# Side-chain edits in a nanobody against helix-destabilizing protein

This site on helix-destabilizing protein asks a binder to handle several kinds of chemistry at once. A helix presents acidic glutamates beside a tyrosine and a threonine, while nearby strand and loop segments mix aliphatic side chains and prolines with asparagines. The problem is to cover the nonpolar surface without stranding the polar groups next to it.

Target sequence: MTIVKGLKNINALVDKPKYEGTGTKVRWVKLADGQAAKIRFANELDSDSANYNEDRGLAVVCSEHTNPKDYKRKAACTQESEGRCFGCEMARKEPKSGWRARLRFYTNVLVDDGTEDAYIAVWSQGISKQSAFNTIREYALETGSISNLQWKLKRNGQGTETNYTLIPNVPDAEPFKWDGYEFFNLDKVVREVPYPEQEAFYFGFDTPSATSTNIDW

Starting nanobody (VHH) sequence: QVQLVESGGGLVQAGGSLRLSCAASGFISNIRITHWYRQAPGKEREWVAAILRRMGSTHYADSVKGRFTISRDNAKNTVYLQMNSLKPEDTAVYYCNVLSVSGGRKYDPYWGQGTQVTVSS

A model of the two together, with the target as the first chain:
Amino acid sequence: MTIVKGLKNINALVDKPKYEGTGTKVRWVKLADGQAAKIRFANELDSDSANYNEDRGLAVVCSEHTNPKDYKRKAACTQESEGRCFGCEMARKEPKSGWRARLRFYTNVLVDDGTEDAYIAVWSQGISKQSAFNTIREYALETGSISNLQWKLKRNGQGTETNYTLIPNVPDAEPFKWDGYEFFNLDKVVREVPYPEQEAFYFGFDTPSATSTNIDW
Amino acid sequence: QVQLVESGGGLVQAGGSLRLSCAASGFISNIRITHWYRQAPGKEREWVAAILRRMGSTHYADSVKGRFTISRDNAKNTVYLQMNSLKPEDTAVYYCNVLSVSGGRKYDPYWGQGTQVTVSS
């Protein structure tokens, strides 16, 4: 298609999200140190939430190992699902090396920065006692939902010192409608590597088998 | 129409203290969260603090953490914001916001008309 006529078709081309690479890549929330964006969570934590929608699915918490010398190499822990895990073996072999499994939160968010049409991206953050996830969980327990409030998401720091602050936004007058948005499949965003392939994966001697594009945060 | 009423604002010297109160003019069912916001002239409204009704958890903006305390009086169904060590930067109109939740799909926000806090240097 080299010639486009009509405003509807023109807007469809102009309004497409920009991606690096090709095909259907995961779009990640990207903020610089000190930047903020308005977000709304598209996924609930609990299927019992009145705002739960099967087509959007649930947010994900995953126990993951990361190669401490190559942070792009992270994958789900398989100790419980397969009875063994290379990341667990490395953590026992090299205690305090950074191989220990850590919990990580994944969710679709609607990002509205006020400059263009809002878009869906994946937000992910490590879970700790001081993490923004604790705020999300408390609001979910209090109200029964995490998608019922808009937030301002602020990034603090860079690299491995990154953390996030969630700031409740001024409530909107109207209920939010999710019609017309497409969501990333969070089960495919979390990298699952079968145990026999894990050593090659963690040390970078593999053919990539996961669907996610590994973009830093 | 049920509205929130803020009180306790005023003029205070830097380093001083004020306690703001927030009470409803009528009944609000299913209250879940109370927030405080503030707005200085020419600036956007900013969040200050929250208290969760059932959990009792409190949350604060970094700019006020350690100086401000949000609390609730169960008997009076009134929320307070104790503001200590006030700075000129805290000068703003302070707004109370109550979120009630209906059906889990939408919350019904209630707002007050605000109370002025002025901190002189």
């Amino acid at each position: 298609m080299t010639i486009v006529k009509g405003l509807k078709n023109i807007n469809a081309l102009v309004d497409k999200p920009k991606y690096e690479g090709t095909g259907t890549k995961v779009r990640w929330v990207k903020l610089a140190d000190g930047q903020a964006a308005k977000i709304r969570f598209a996924n609930e934590l609990d299927s019992d939430s009145a705002n739960y929608n099967e087509d959007r699915g649930l947010a994900v918490v995953c126990s993951e190992h990361t190669n401490p010398k190559d942070y792009k190499r992270k994958a789900a822990c398989t100790q419980e699902s397969e009875g063994r895990c290379f990341g667990c073996e490395m953590a026992r072999k090299e205690p305090k090396s950074g191989w220990r499994a850590r919990l990580r939160f994944y969710t679709n968010v609607l990002v509205d920065d006020g400059t263009e049409d809002a878009y869906i991206a994946v937000w992910s953050q490590g879970i700790s006692k001081q993490s923004a996830f604790n705020t999300i969980r408390e609001y979910a327990l209090e109200t029964g939902s995490i998608s019922n409030l808009q937030w301002k998401l602020k990034r603090n720091g860079q690299g491995t010192e990154t953390n996030y602050t969630l700031i409740p936004n001024v409530p909107d007058a109207e209920p939010f409608k999710w019609d017309g948005y497409e969501f990333f499949n969070l089960d495919k965003v979390v990298r699952e590597v079968p145990y026999p392939e894990q050593e090659a994966f963690y040390f970078g001697f593999d053919t990539p088998s996961a669907t996610s594009t590994n973009i830093d945060w | 129409q049920v509205q929130l009423v803020e009180s306790g604002g005023g003029l205070v010297q830097a380093g001083g203290s004020l306690r703001l109160s927030c009470a409803a003019s009528g009944f609000i069912s299913n209250i879940r969260i109370t927030h405080w916001y503030r707005q200085a002239p020419g600036k956007e409204r900013e969040w200050v603090a929250a208290i969760l009704r059932r959990m009792g958890s409190t949350h604060y903006a970094d700019s006020v953490k350690g100086r401000f305390t949000i609390s609730r009086d169960n008997a009076k169904n009134t929320v307070y914001l104790q503001m200590n060590s006030l700075k000129p930067e805290d000068t703003a109109v302070y707004y109370c916001n109550v979120l009630s939740v209906s059906g889990g799909r939408k919350y019904d926000p209630y707002w007050g008309q605000g109370t002025q806090v002025t901190v002189s240097s």

All structures and effects on binding described here are computed predictions, not laboratory measurements. Residues are numbered sequentially along each chain, with no antibody numbering scheme. Every edit is in the binder, and each mutant is compared with the parent sequence, the best design up to that point.

## p.Ile33Ser

Binder Ile33, in CDR1, packs against Tyr139 and Thr143 of the target helix. With serine in its place, the mutant ranks far worse and is set aside. No reliable binding pose emerges, so its contacts cannot be assigned. A small hydroxyl-bearing side chain probably leaves uncovered the surface that isoleucine buries.

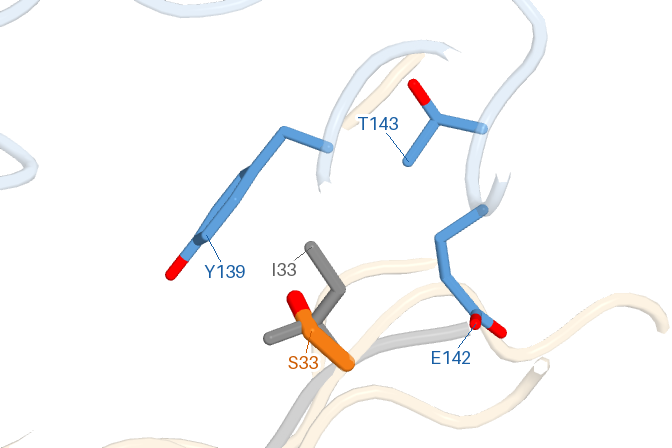
The p.Ile33Ser edit is overlaid on the parent's pose near Tyr139, Glu142 and Thr143, with the old side chain gray, the new one orange and target residues blue. The close-ups each come from a single predicted structure, whose polar contacts are dashed; the discussion ignores those that don't recur across predictions.

## p.Arg53Gly

Binder Arg53, in CDR2, hydrogen-bonds to target Glu142 through its backbone. Predicted affinity decreases sharply with glycine, and the parent sequence stays. Gly53 only grazes Glu142. Binder Arg54 also stops packing on that glutamate, and binder Met55 loses both its backbone bond to it and its contact with target Leu141. Glycine's flexibility plausibly unsettles the whole turn, which would explain how a side-chain edit disrupts backbone interactions.

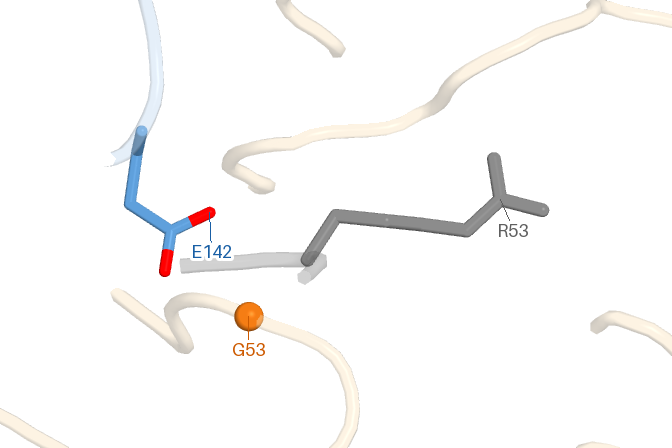
The p.Arg53Gly edit is shown beside target Glu142.

## p.Leu99Trp

Binder Leu99, in CDR3, rests on target Pro171. The tryptophan mutant scores about level with the parent sequence and is not adopted. The indole keeps Pro171 and reaches target Tyr139 and Leu149, but binder Tyr37 loses its hydrogen bond to the backbone of target Asn169. There appears to be room for a large ring, although the added packing may be offset by that disturbance.

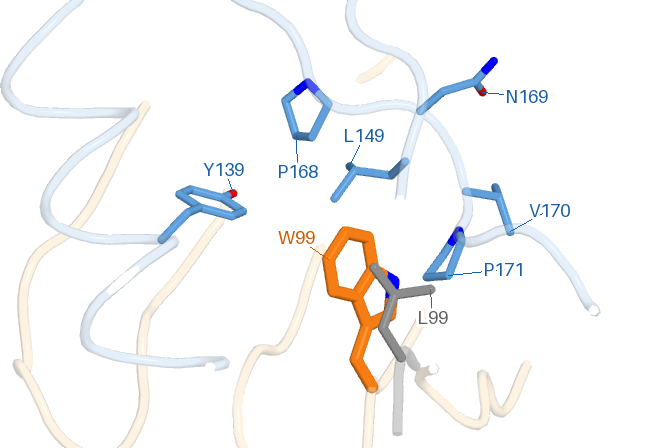
The p.Leu99Trp edit is shown with target Tyr139, Leu149 and Pro168 through Pro171.

## p.His35Val

Binder His35, in CDR1, forms a hydrogen bond with target Tyr139. The modelled interface deteriorates with valine, so histidine is retained. Val35 makes no consistent target contact. The bond from binder Tyr37 to Asn169 also disappears, as does the packing of binder Lys106 on target Pro175. Valine is probably too short to reach the tyrosine, and its side chain cannot hydrogen-bond.

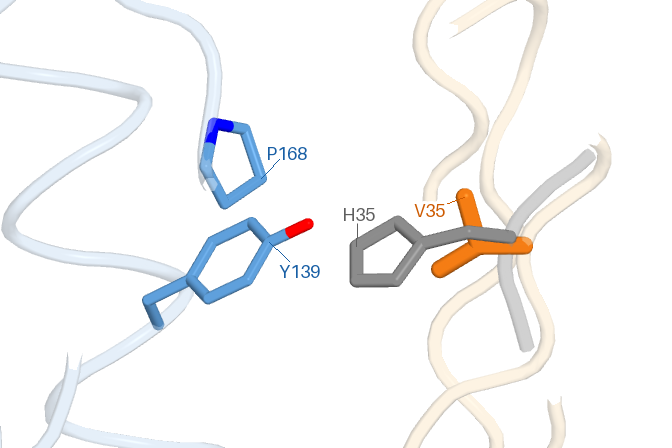
The p.His35Val edit is shown near target Tyr139 and Pro168.

## p.Arg32Tyr/p.His35Tyr

In CDR1, binder Arg32 packs on target Glu142 and Thr143 and hydrogen-bonds to the Glu142 backbone, while His35 bonds to target Tyr139. The double tyrosine mutant scores far below the parent sequence and is dropped. Its placement on the target is uncertain. Losing a positive charge beside the acidic helix could matter, as could crowding at position 35, but the effects cannot be separated.

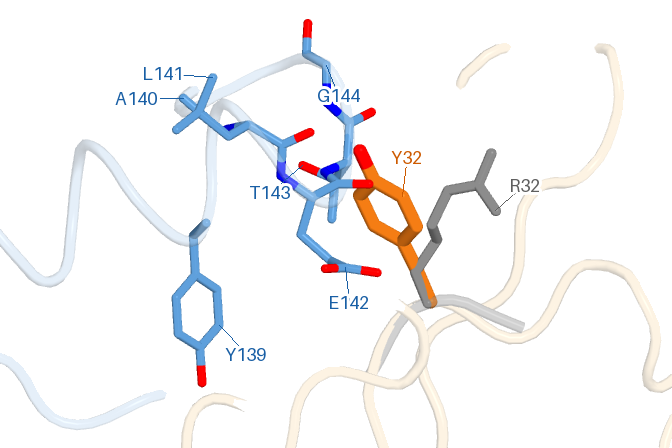
The p.Arg32Tyr edit is overlaid on the parent's pose alongside target Tyr139 through Gly144.

## p.Ile33Val/p.Arg105Lys

Binder Ile33 lies against target Tyr139 and Thr143, and binder Arg105, in CDR3, just brushes target Ala50, Asn51 and Asn148. Predicted affinity is essentially unchanged, and the parent sequence stands. Val33 keeps Tyr139 but gives up Thr143, while Lys105 packs on Ala50. Unlike serine, valine preserves a branched nonpolar surface against the tyrosine, which may be the main requirement at position 33.

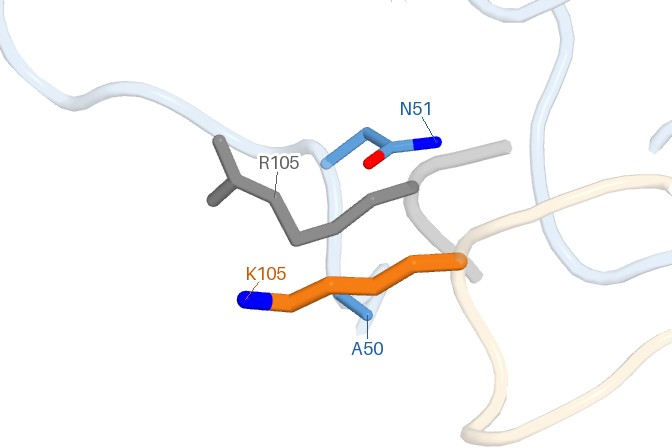
The p.Arg105Lys edit is shown next to target Ala50 and Asn51.

## p.Arg105Met

Binder Arg105 has only glancing contact with target Ala50, Asn51 and Asn148. The methionine mutant ranks about the same and is not carried forward. Met105 packs on Ala50, and binder Lys106 leaves target Pro175. A positive charge therefore seems dispensable at this peripheral position.

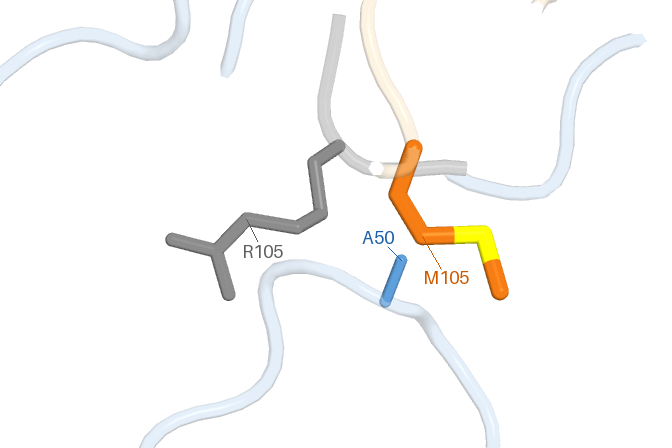
The p.Arg105Met edit is shown near target Ala50, with the parent binder overlaid on the mutant's pose.

## p.Pro109Phe

Binder Pro109, in CDR3, scarcely reaches target Pro171. With phenylalanine, predicted affinity increases, and this mutant becomes the parent sequence. Phe109 packs on target Leu149 and Pro171. Around it, binder Leu99 shifts from Pro171 to target Thr143, binder Tyr107 gains a hydrogen bond to the Thr143 backbone, and binder Lys106 loses target Pro175. The ring likely covers a hydrophobic patch that proline leaves open, and the accompanying CDR3 rearrangement may contribute.

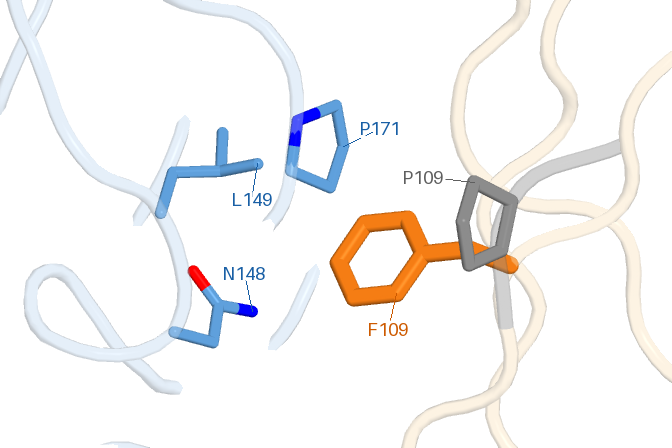
The p.Pro109Phe edit is shown with target Asn148, Leu149 and Pro171.

## p.Leu52Asn

Binder Leu52, in CDR2, sits against Glu138, Tyr139 and Glu142 of the target helix. Asparagine gives a mutant that ranks far worse, so leucine stays. The prediction does not settle on a dependable pose. Asparagine resembles leucine in outline, but its polar amide is probably a poor match for the tyrosine ring and the methylene groups of the glutamates. Acidic neighbors do not necessarily call for a polar partner.

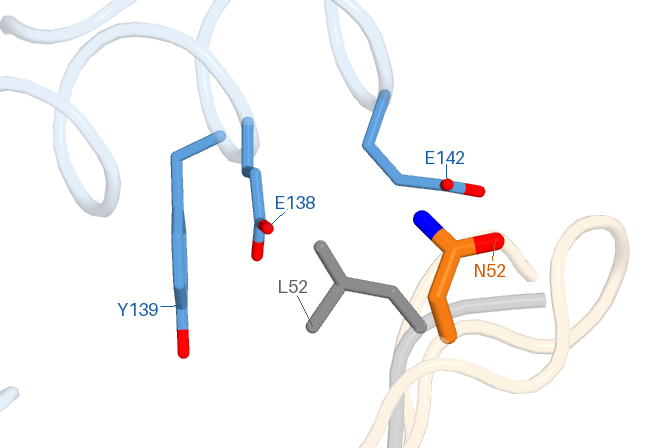
The p.Leu52Asn edit is overlaid on the parent's pose among target Glu138, Tyr139 and Glu142.

## p.Met55Leu/p.Tyr107Thr

Binder Met55, in CDR2, packs on target Leu141 and hydrogen-bonds to Glu142 through its backbone. Binder Tyr107, in CDR3, packs on target Thr143, Ser145 and Asn148 and bonds to the Thr143 backbone. The modelled interface improves, and both edits enter the parent sequence.

Leu55 keeps the backbone bond and packs on target Glu138 instead of Leu141. Thr107 retains only Asn148, while binder Leu99 gains target Leu149. Leucine may fit the helix better, or the smaller threonine may let CDR3 settle. The contacts do not clearly explain the gain, and neither edit can be credited alone.

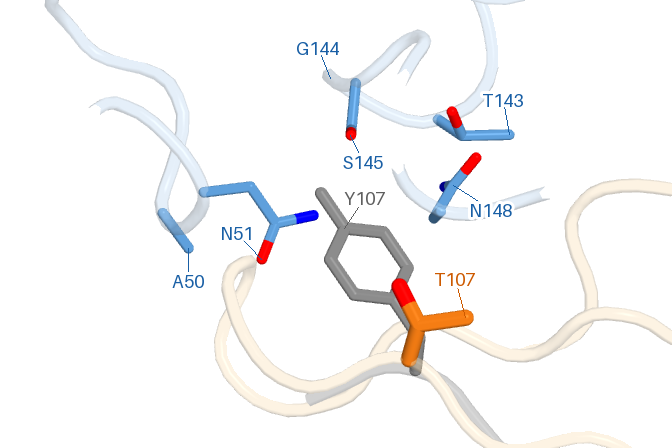
The p.Tyr107Thr edit is shown with target Ala50, Asn51, Thr143, Gly144, Ser145 and Asn148.

## p.Ile33Val/p.Arg105Lys

In the current parent sequence, binder Ile33 contacts target Tyr139, Glu142 and Thr143, and binder Arg105 packs on target Ala50. This pair of edits again leaves predicted affinity about where it was and is not kept. Val33 touches only Tyr139, Lys105 stays on Ala50, and binder Arg53 loses its backbone bond to Glu142. That this loss is tolerated suggests the earlier glycine penalty reflects more than that bond alone.

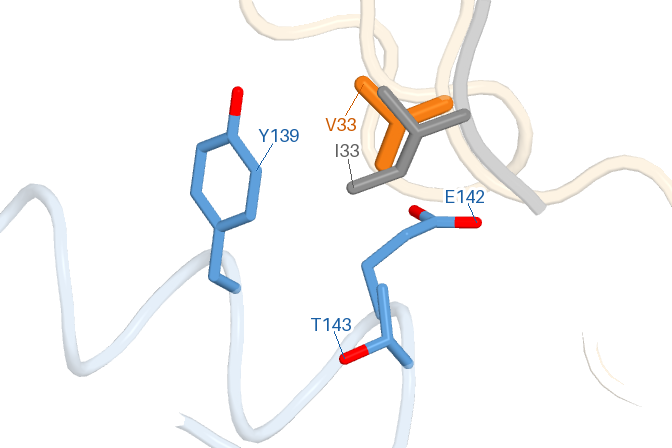
The p.Ile33Val edit is shown beside target Tyr139, Glu142 and Thr143.

## p.Ile33Asp/p.Leu52Met

Binder Ile33 and Leu52 both pack on target Tyr139 and Glu142, with Ile33 extending to Thr143 and Leu52 to Glu138. The mutant scores far below the parent sequence and is discarded. No trustworthy pose is obtained. Aspartate would put a negative charge on a packing surface near Glu142, a plausible liability given the serine result, but methionine's share is unknown.

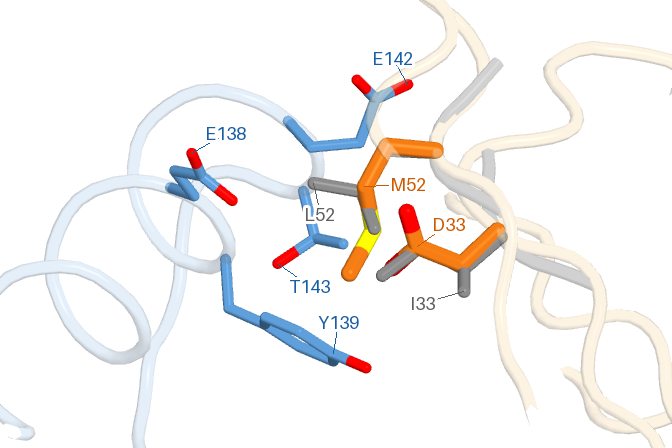
The p.Ile33Asp/p.Leu52Met edits are overlaid on the parent's pose near target Glu138, Tyr139, Glu142 and Thr143.

## p.Leu52Ile

Binder Leu52 nestles among target Glu138, Tyr139 and Glu142. Its isomer isoleucine lowers predicted affinity, and the parent sequence is unchanged. Ile52 touches the same residues, yet binder Ile33 no longer packs on Glu142 and binder Arg53 loses its backbone bond there. Branching closer to the backbone may shift these neighbors, suggesting that shape matters as well as hydrophobicity.

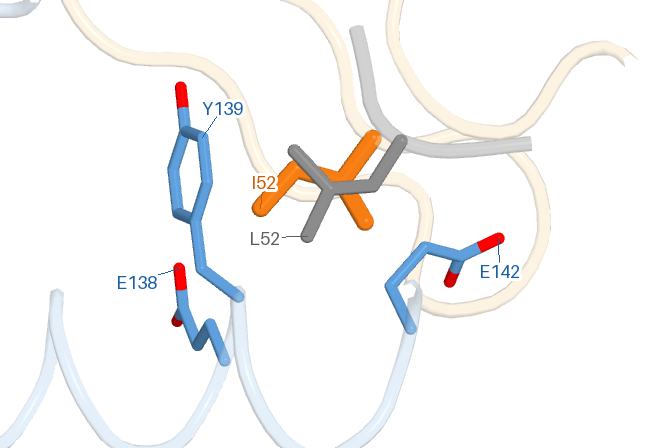
The p.Leu52Ile edit is shown against target Glu138, Tyr139 and Glu142.

## p.Leu52Val/p.Leu55Gly

Binder Leu52 covers target Glu138, Tyr139 and Glu142, while binder Leu55 packs on Glu138 and makes a backbone bond to Glu142. The modelled interface deteriorates severely, and neither edit is kept. Val52 loses Tyr139, and Gly55 has no persistent target contact. Binder Arg53 loses its bond to Glu142, Arg54 its packing there, and Leu99 its contact with target Leu149. Binder Arg105 does gain a bond to the backbone of target Asp48. Reduced bulk and a looser CDR2 turn could both contribute.

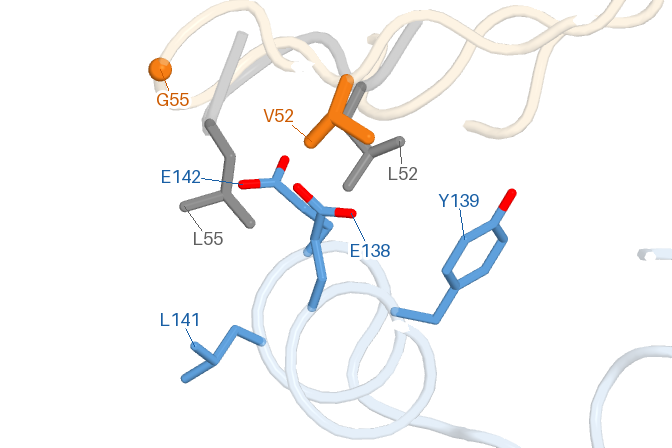
The p.Leu52Val/p.Leu55Gly edits are shown with target Glu138, Tyr139, Leu141 and Glu142.

## p.Leu52Pro

Binder Leu52 bridges target Glu138 and Glu142 and touches Tyr139. The proline mutant ranks worse, leaving the parent sequence in place. Pro52 keeps the glutamates but misses the tyrosine. Binder Arg32 gains packing on target Thr143, and binder His59 on Glu138, evidently without compensating. The compact ring probably cannot fill the space that leucine occupies.

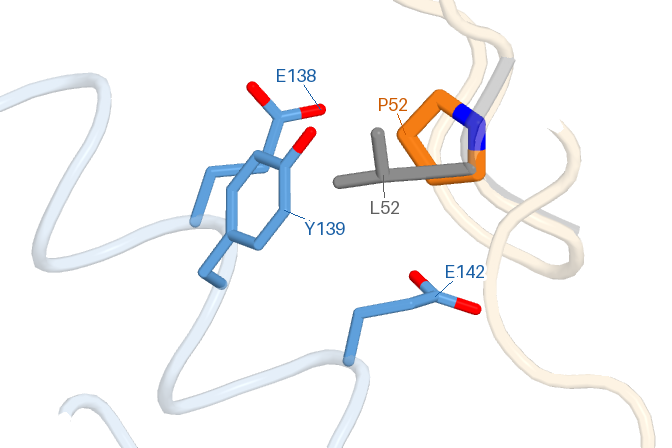
The p.Leu52Pro edit is shown near target Glu138, Tyr139 and Glu142.

## p.Arg105Lys

Binder Arg105 rests on target Ala50. Lysine alone yields a mutant that scores on a par with the parent sequence and is not adopted. Lys105 keeps Ala50 and adds a hydrogen bond to the backbone of target Asp48. Such a bond at the interface edge probably competes with water and brings little net benefit.

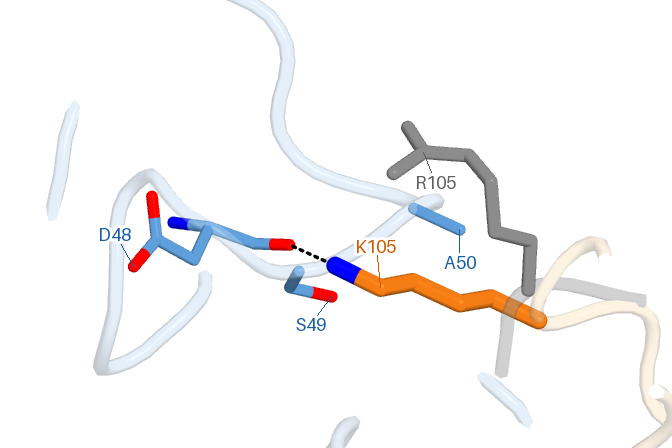
The p.Arg105Lys edit is shown beside target Asp48, Ser49 and Ala50.

## The resulting design

The best design overall carries p.Met55Leu/p.Tyr107Thr/p.Pro109Phe. It ranks far better than the starting nanobody, and its interface is predicted with confidence.

Final sequence: QVQLVESGGGLVQAGGSLRLSCAASGFISNIRITHWYRQAPGKEREWVAAILRRLGSTHYADSVKGRFTISRDNAKNTVYLQMNSLKPEDTAVYYCNVLSVSGGRKTDFYWGQGTQVTVSS

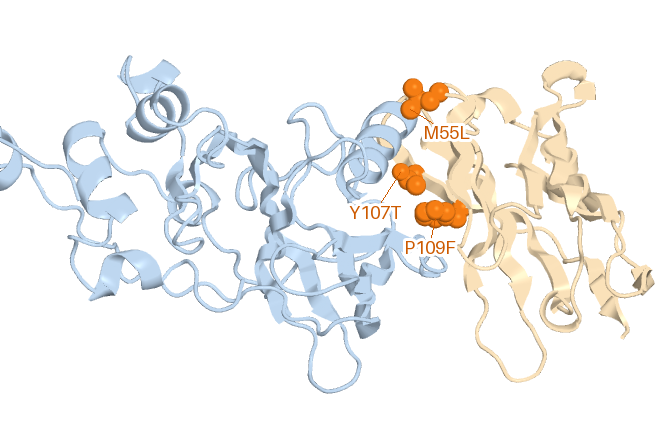
The whole final complex is shown with the target pale blue, the binder pale orange and side chains that differ from the start as orange spheres.

## What the predictions favor

Against the target helix, the predictions favor nonpolar packing bordered by hydrogen bonds. Binder position 52 does best with leucine, ahead of isoleucine, proline and especially asparagine. Position 33 needs a branched aliphatic side chain on target Tyr139, with isoleucine and valine performing similarly, and His35 supplies a hydrogen bond to that tyrosine. The backbone of binder residues 53 to 55 holds target Glu142. Binder Ser57 and His59 bond to Glu138, although neither is varied here.

On target Leu149 and Pro171, the predictions favor phenylalanine over proline at binder position 109, while extra bulk at 99 adds nothing in the one case tried. Leu55 and Thr107 are supported only as a pair. Binder framework residues Tyr37, Arg45, Trp47 and Trp111, also unedited, cover the target from Ile167 to Pro171. Position 105 accepts arginine, lysine or methionine.

The changes to avoid are small polar or acidic side chains at 33, polar or shorter ones at 52, removal of the hydrogen-bonding group at 35, paired tyrosines at 32 and 35, and glycine in the CDR2 turn.